Mutations in a nanobody designed against a putative phosphoesterase

The target is a putative phosphoesterase from Alphaproteobacteria, possibly a single domain of it.

Target sequence: MSAAERDAAGPACRSARIRQYPGMRAAADSTPPPAIPLNGAEILLDPLGALVWPAEHLVAMSDLHLEKGSSFARRGQMLPPYDTEDTLARAEQVIARWRPRIVIALGDSLHDRTGAERLQPSAFARLRTIQASRTFIWIAGNHDPDPAPLLGGEWAREVTIGALTFRHEPSRTAQAGEVAGHLHPSARLVVRGRSIRRKCFATDERRMVLPALGAYAGGLNVRHPALSGLFAGAFQAHMLGAARTYRMEARACLSD

Starting nanobody, numbered sequentially along the chain: EVQLVESGGGVVQPGGSLRLSCVASRIIVSKRTMAWYRQTPGNQRDWLATISTRGNTIYADSVKGRFTVSRDNAKNTVYLQMNSLRPEDTALYYCRDVEGDYWGQGTLVTVSS

Co-folded model of the target and the binder:
């Protein structure tokens, strides 16, 4: 084995195999992500933080926070300059990579009820482009009384597609096939003597909590009881890396 | 040109049922994401239901449990079964080929009290 092959063959990478996924084509990346089961569905985890369901030509992403910077400015707080532009770029990359026919945006896409009115015209144009020629469903949170009609797309509080149910907040009881957001899961570990923290998916292969696509502020360590308590037993963190995700048992991750 | 022709609309009493049909030409409905919408005068079209190429279905909150989308691939036709109809379901109903952004002409459903 060459030194380059040993360097590329980390623990998560050793299980990776090249696969052809029906109906969807991964980007020009040489190695498609490995499939994992979720309540009988076979899904992929995109390292930008999206769930991919190739059999349904479906992508789910969560917690876009498209206007978070403008919401802070309206309250007199310092404006973070990056979140709308960076988040749109991430969403566009995921959609270009997988070319889904169905997209589900799990809640918290706008920080407050007036956020859509504060988006730049170019941001609206980009949002309309990613929604074109596909079913694009915005999942509203339980406390979001009205959809944001200026964004376009379709609106629901919860949708069920085959074995999976997509909603914003995780239910308090175990719900097989639930895909939710809201909690912004992250995992901490020591790599070569340094503590690092990564956004992650959290799953026991029956339900899943997605990482936030757009938000960096706040969120729960997978060891925090409000997140770990969603799972009856052992569960895994799939941490976002540059080109792939890395699976770890949640109990092997550091607490805060 | 893709054509979608809706039919089956009409007048029905509250609590009644109707089945709408959407016959497609120049596309294969099983290879497209197909959807149903409705529109009342002066309002935007409201999404009701989507059927994926795999045959899995998704429903808007307002119709979940009352409406069922299905298809017959041999007839190249998509259906909307509407049960427990209410006066607020009165609208023009449209079929859509989502990827091509093609729409039918619509079929009128009137639920009279």
């Amino acid at each position: 084995m060459s030194a380059a092959e040993r360097d590329a063959a980390g623990p998560a990478c050793r299980s990776a195999r090249i696969r052809q996924y029906p109906g969807m084509r991964a980007a020009a990346d040489s190695t498609p992500p490995p499939a994992i089961p979720l309540n009988g569905a076979e899904i992929l985890l995109d390292p930008l933080g999206a769930l991919v369901w190739p059999a349904e030509h479906l992508v789910a992403m969560s917690d876009l926070h498209l206007e978070k910077g403008s919401s802070f400015a309206r309250r007199g707080q310092m404006l973070p300059p990056y979140d709308t532009e960076d988040t749109l770029a991430r969403a566009e990359q995921v959609i270009a990579r997988w070319r889904p026919r169905i997209v589900i945006a799990l809640g918290d896409s706008l920080h407050d009820r007036t956020g859509a009115e504060r988006l730049q015209p170019s941001a609206f144009a980009r949002l309309r482009t990613i929604q074109a020629s596909r079913t694009f469903i915005w999942i509203a949170g339980n406390h979001d009384p009205d959809p944001a009609p200026l964004l376009g797309g379709e609106w629901a509080r919860e949708v069920t597609i085959g074995a999976l149910t997509f909603r914003h907040e995780p239910s308090r009881t175990a719900q097989a096939g639930e895909v939710a957001g809201h909690l912004h899961p992250s995992a901490r570990l020591v790599v070569r003597g340094r503590s690092i923290r990564r956004k992650c998916f959290a799953t026991d292969e029956r339900r899943m909590v997605l990482p936030a696509l757009g938000a960096y502020a706040g969120g729960l360590n997978v060891r925090h009881p409000a997140l770990s308590g969603l799972f009856a037993g052992a569960f895994q963190a799939h941490m976002l890396g540059a080109a792939r995700t890395y699976r770890m048992e949640a109990r092997a991750c550091l607490s805060d | 040109e893709v054509q979608l022709v809706e039919s089956g609309g009409g007048v029905v009493q509250p609590g009644g049922s109707l089945r709408l049909s959407c016959v497609a030409s120049r596309i294969i409905v099983s290879k497209r994401t197909m959807a149903w919408y409705r529109q009342t005068p002066g309002n935007q079209r409201d999404w009701l239901a989507t059927i994926s190429t795999r045959g899995n279905t998704i429903y808007a909150d307002s119709v979940k449990g009352r409406f069922t989308v299905s298809r017959d691939n041999a007839k190249n036709t998509v259906y909307l079964q509407m049960n427990s109809l209410r006066p607020e379901d009165t609208a023009l109903y449209y079929c859509r080929d989502v990827e091509g952004d093609y729409w039918g002409q619509g079929t009128l459903v009137t639920v009279s009290s």

All structures here are computed, and each reported effect on binding comes from a calculation rather than an experiment.

The first step is R54G, in CDR2, and predicted binding is much weaker than for the starting design, which serves as the reference. The nanobody's Arg54 rests against the target's Ala55 and Glu56, a short helical stretch. With glycine there, the calculation finds no reliable way to seat the nanobody. The likely cost is the loss of a long side chain that covers this patch and brings a positive charge close to the glutamate.

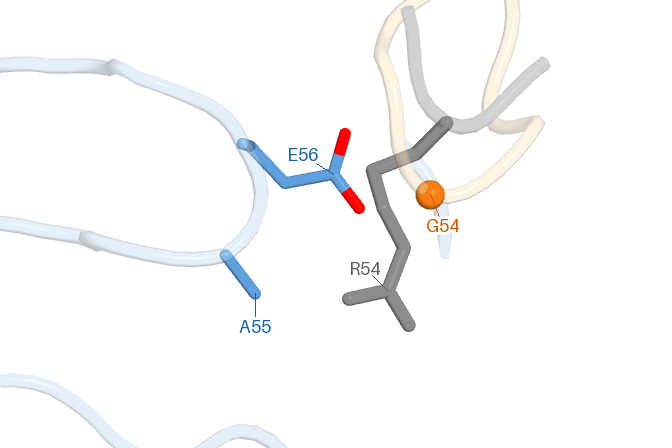
R54G beside the target's Ala55 and Glu56, with the old side chain in gray, the new one in orange and target residues in blue. Throughout, dashed lines are the polar contacts of just the one model drawn; only those that persist from model to model count as bonds in the text.

E99D, in CDR3, is strongly disfavored by the calculation. The nanobody's Glu99 lies against the target's Arg101, forms a salt bridge with it, and hydrogen-bonds through its backbone to the target's Ser133. Aspartate keeps both interactions with Arg101, but the bond to Ser133 disappears, as does a backbone hydrogen bond from the nanobody's Lys31 to Arg101. A new contact between the nanobody's Asp61 and the target's Ala156 does not compensate. Aspartate is one carbon shorter, so reaching the arginine may pull the surrounding backbone out of position.

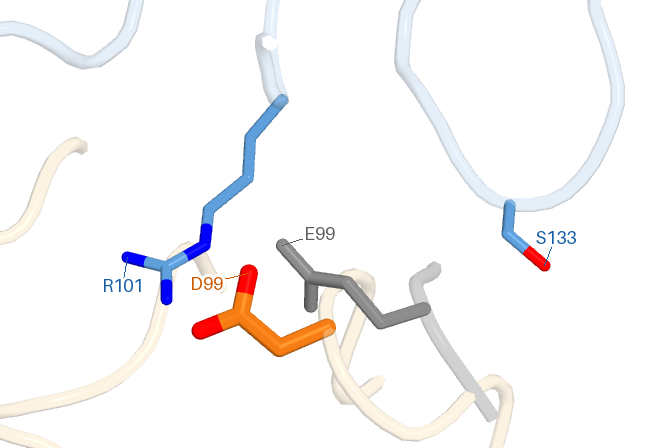
E99D with the target's Arg101 and Ser133.

With I58L, in CDR2, predicted affinity decreases sharply. The nanobody's Ile58 sits in a hydrophobic patch made of the target's Ile102, Ile137, Val159 and Ile161, all on strands. The leucine variant yields no dependable model of the complex. Leucine has the same size and a similar hydrophobicity but branches one carbon farther from the backbone, which suggests that this patch selects for shape.

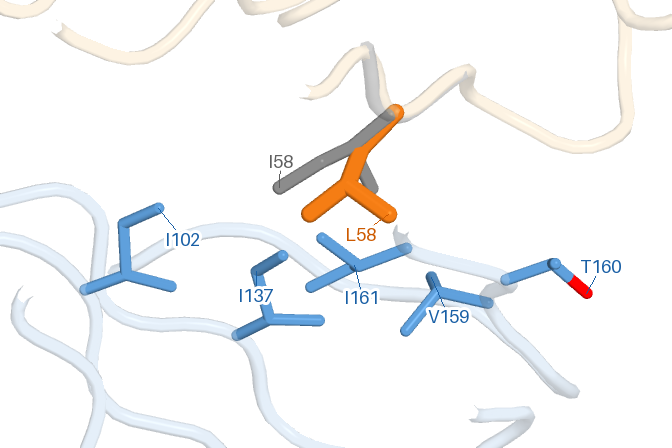
I58L, laid onto the earlier design's pose, with the target's Ile102, Ile137, Val159, Thr160 and Ile161.

Next door, T57E comes out far behind in the prediction. The nanobody's Thr57 only grazes the target's Thr160 and Ile161, yet with glutamate the binding mode becomes uncertain. So light a contact does not account for the result. One possibility is that a negative charge is unwelcome along this part of the target, which carries Glu158.

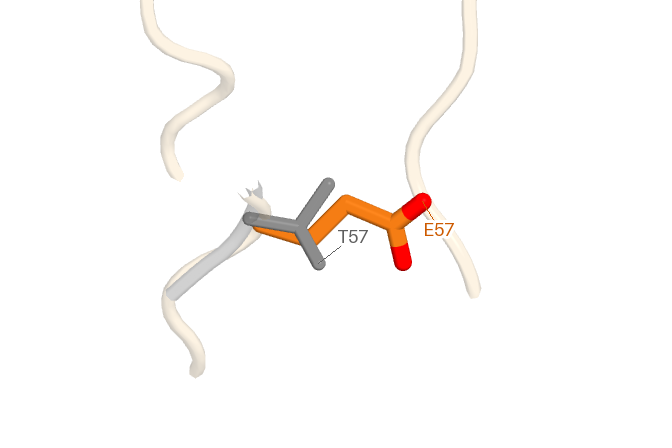
The T57E site, with no target residue close enough to be drawn.

R54T is predicted to diminish binding greatly. Threonine replaces the arginine that leans on the target's Ala55 and Glu56, and no convincing complex emerges. Unlike glycine, threonine has a side chain and restrains the backbone, so extra loop flexibility is unlikely to be the whole explanation for R54G. Both replacements lack arginine's reach and charge.

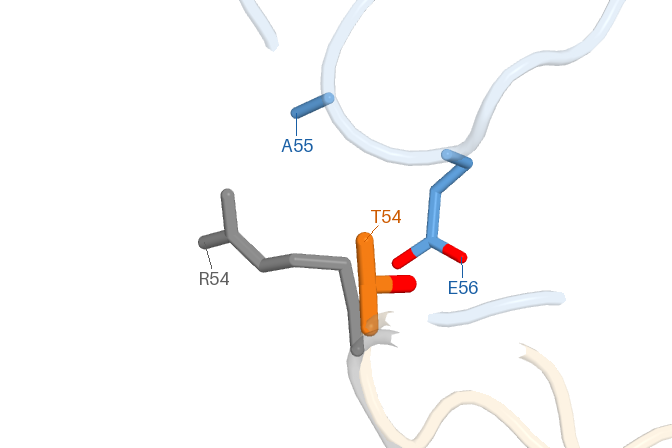
R54T, laid onto the earlier design's pose, with the target's Ala55 and Glu56.

For S52N, also in CDR2, predicted binding is far weaker. The nanobody's Ser52 hydrogen-bonds to the target's Glu56. Asparagine could in principle donate a hydrogen bond too, but the variant does not settle into a trustworthy pose. Its amide is bulkier and extends farther than a hydroxyl, and it may not fit where the loop meets the target.

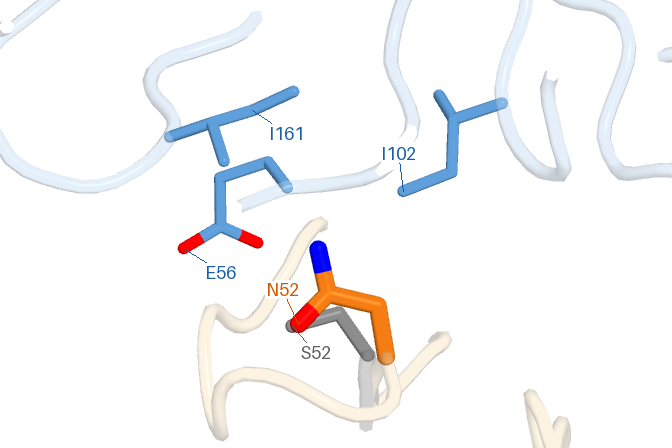
S52N, laid onto the earlier design's pose, with the target's Glu56, Ile102 and Ile161.

The calculation heavily disfavors T50Y. The nanobody's Thr50, at the start of CDR2, sits against the target's strand residue Thr135. With tyrosine, the position of the nanobody on the target is poorly defined. The two surfaces probably approach too closely here to admit an aromatic ring.

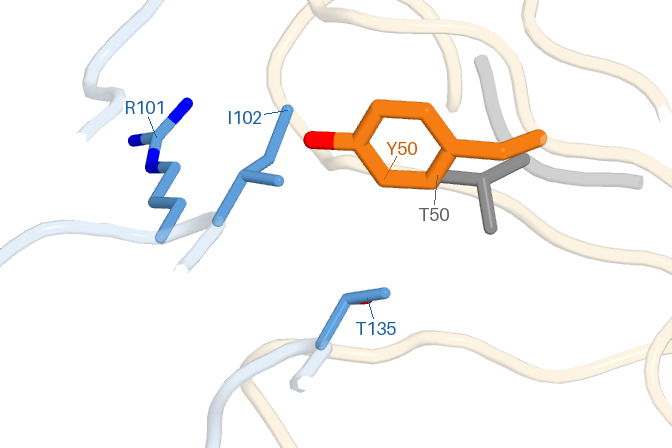
T50Y with the target's Arg101, Ile102 and Thr135.

R54A lowers predicted affinity by a wide margin. A methyl group is all that remains of the side chain that met the target's Ala55 and Glu56, and again no credible pose is found. Glycine, threonine and alanine thus agree that a small neutral residue does not stand in for the nanobody's Arg54. They cannot tell us whether length or charge matters more, since each removes both.

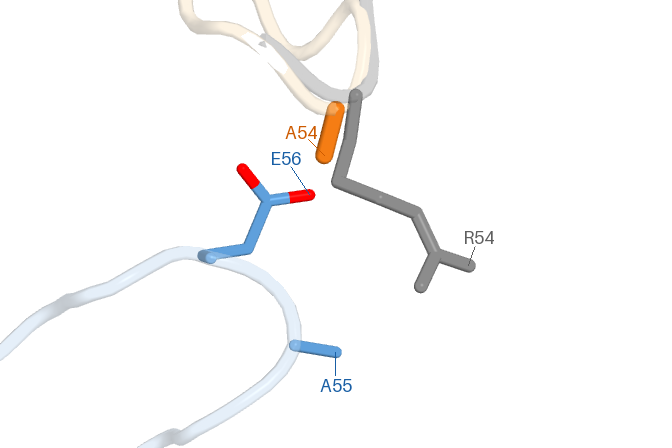
R54A, laid onto the earlier design's pose, with the target's Ala55 and Glu56.

S52T is predicted to boost binding, and it becomes the new reference. Where serine hydrogen-bonded to the target's Glu56, threonine makes only light contact with Glu56 and Ile102 in this model. The nanobody's Trp47 also loses its contact with the target's Ile137, and the nanobody's Thr50 loses the one with Thr135, so the contacts do not explain the gain. Threonine keeps a hydroxyl close to the backbone, as asparagine does not, and its added methyl may suit the neighboring hydrophobic surface.

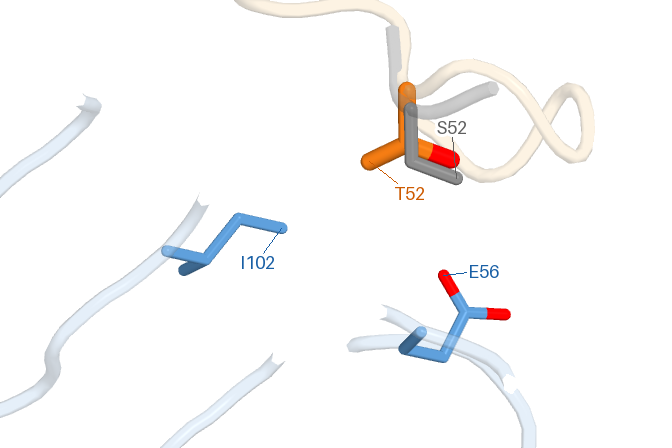
S52T with the target's Glu56 and Ile102.

V98S, in CDR3 of the new reference, leaves predicted binding about the same. The nanobody's Val98 rests on the target's loop residue Arg134. Serine gives up that packing but forms a backbone-to-backbone hydrogen bond with Arg134 and a hydrogen bond to the target's Thr135. The polar gains appear to offset the nonpolar loss, and the reference keeps its valine.

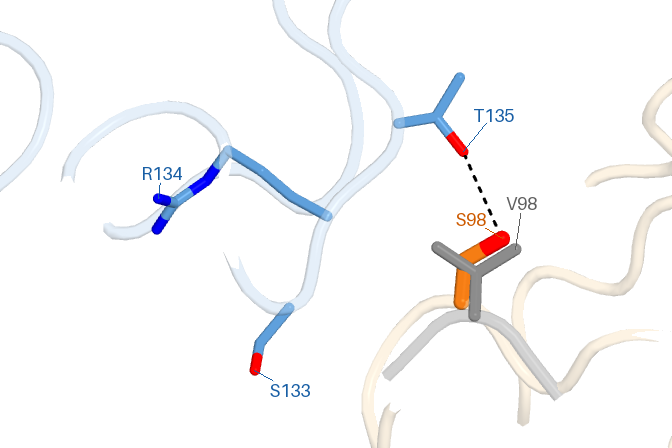
V98S with the target's Ser133, Arg134 and Thr135.

At the same position, V98D makes predicted binding much weaker. An aspartate might seem a natural partner for the target's Arg134, but valine's contact is replaced by no reliable pose at all. Since both valine and serine are accepted, charge is the likely problem. A carboxylate is costly to strip of water unless it meets a well-placed partner, and this one would also sit beside the nanobody's own Glu99.

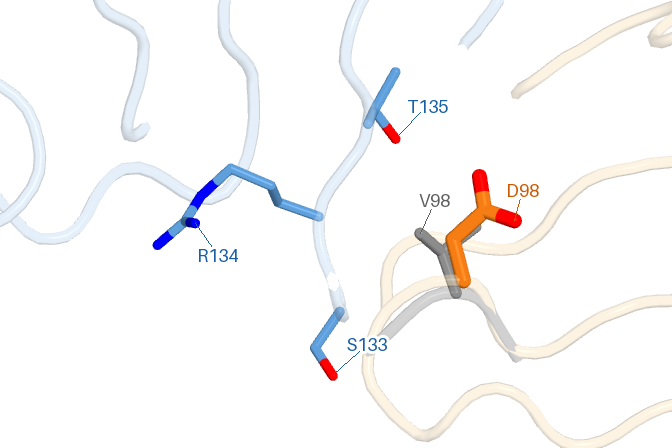
V98D, laid onto the earlier design's pose, with the target's Ser133, Arg134 and Thr135.

Y59M, at the end of CDR2, comes out ahead in the prediction and joins S52T in the reference. The nanobody's Tyr59 only brushes the target's Val159, and methionine has no consistent contact with the target. A contact that the nanobody's Asn56 makes with the target's Ile161 in the previous reference is also lost. Nothing in these contacts explains the improvement. The effect may be indirect, perhaps through the way the neighboring Ile58 of the nanobody is presented.

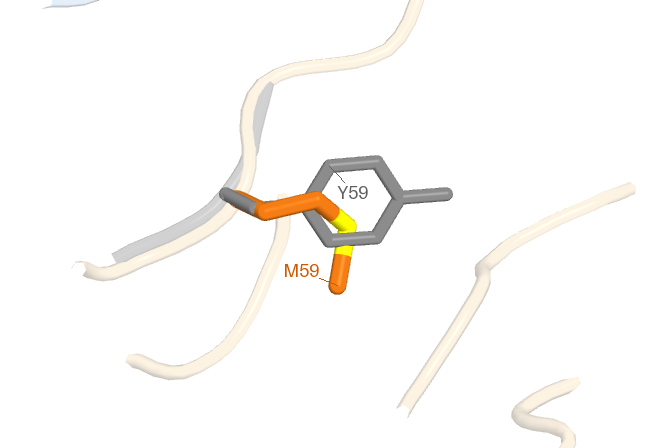
The Y59M site, with no target residue close enough to be drawn.

Predicted affinity decreases steeply with E99H. The nanobody's glutamate supplies packing and a salt bridge to the target's Arg101, along with the backbone bond to Ser133, whereas the histidine variant cannot be placed with confidence. Histidine has no negative charge to offer the arginine, and its ring is a different shape. Taken with E99D, this suggests that the site needs both the charge and the length of glutamate.

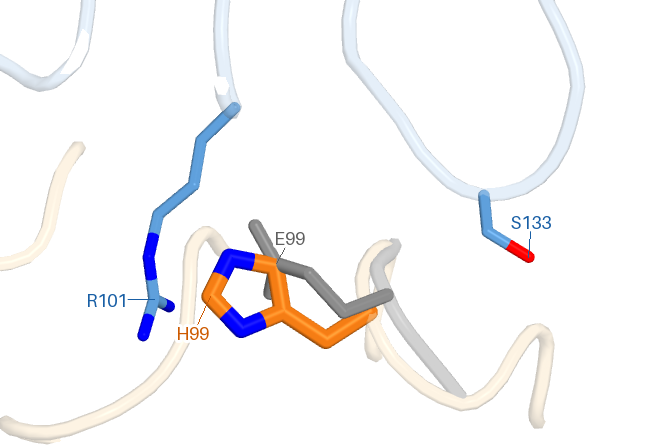
E99H, laid onto the earlier design's pose, with the target's Arg101 and Ser133.

T57Q is favored by the calculation and is carried forward. In the reference, the nanobody's Thr57 lightly touches the target's Thr160, and glutamine lightly touches both Thr160 and Ile161. That small difference is a thin explanation for the gain. Glutamine is nearly the same size as glutamate, so the contrast with T57E points to charge as the earlier problem, although that mutation was made before S52T and Y59M were present.

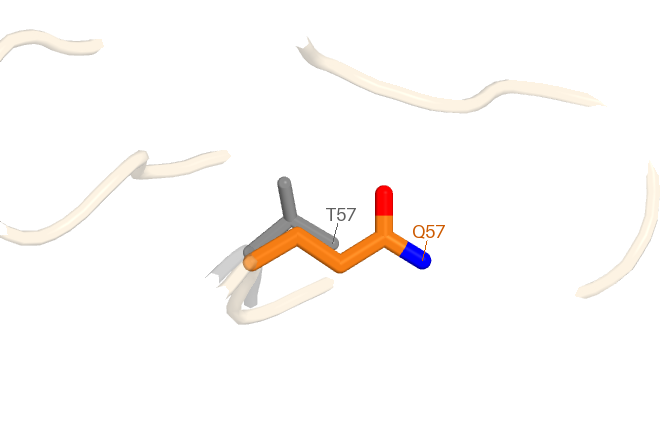
The T57Q site, with no target residue close enough to be drawn.

The best design overall combines S52T, T57Q and Y59M. Its predicted binding is much stronger than that of the starting nanobody, and its interface is modelled with confidence. In this model the nanobody's Thr52 does hydrogen-bond to the target's Glu56 and packs against both Glu56 and Ile102, while the nanobody's Thr53 lies against the target's Arg101.

Final sequence: EVQLVESGGGVVQPGGSLRLSCVASRIIVSKRTMAWYRQTPGNQRDWLATITTRGNQIMADSVKGRFTVSRDNAKNTVYLQMNSLRPEDTALYYCRDVEGDYWGQGTLVTVSS

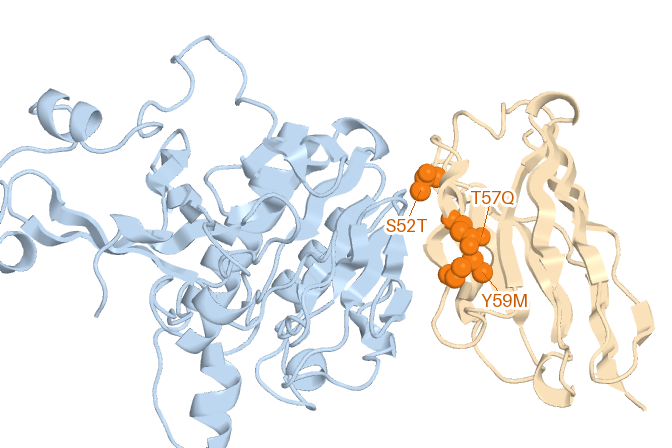
The whole final complex, with the target in pale blue, the nanobody in pale orange and the side chains that differ from the start as orange spheres.

Against this target, the predictions favor an interface carried by three groups of contacts. The target's hydrophobic patch around Ile137, Val159 and Ile161 takes isoleucine at nanobody position 58. The target's Ala55 and Glu56 are best met by arginine at 54 and a compact hydroxyl-bearing residue at 52, preferably threonine. The target's Arg101 and Ser133 call for glutamate at 99. Other modelled hydrogen bonds, never tested by mutation, link the nanobody's Lys31 backbone to the target's Arg101, Tyr37 to Glu154, Asn56 to Glu56, and Asp61 and Lys64 to the backbone of Arg157 and Glu158, respectively.

Around these contacts, the calculation prefers glutamine at nanobody position 57 and methionine at 59, and it accepts valine or serine at 98. It disfavors small neutral residues at 54, asparagine at 52, tyrosine at 50, added negative charge at 57 or 98, and histidine at 99. Even the close substitutions I58L and E99D are predicted to be costly, so exact side-chain shape is worth preserving at those two positions.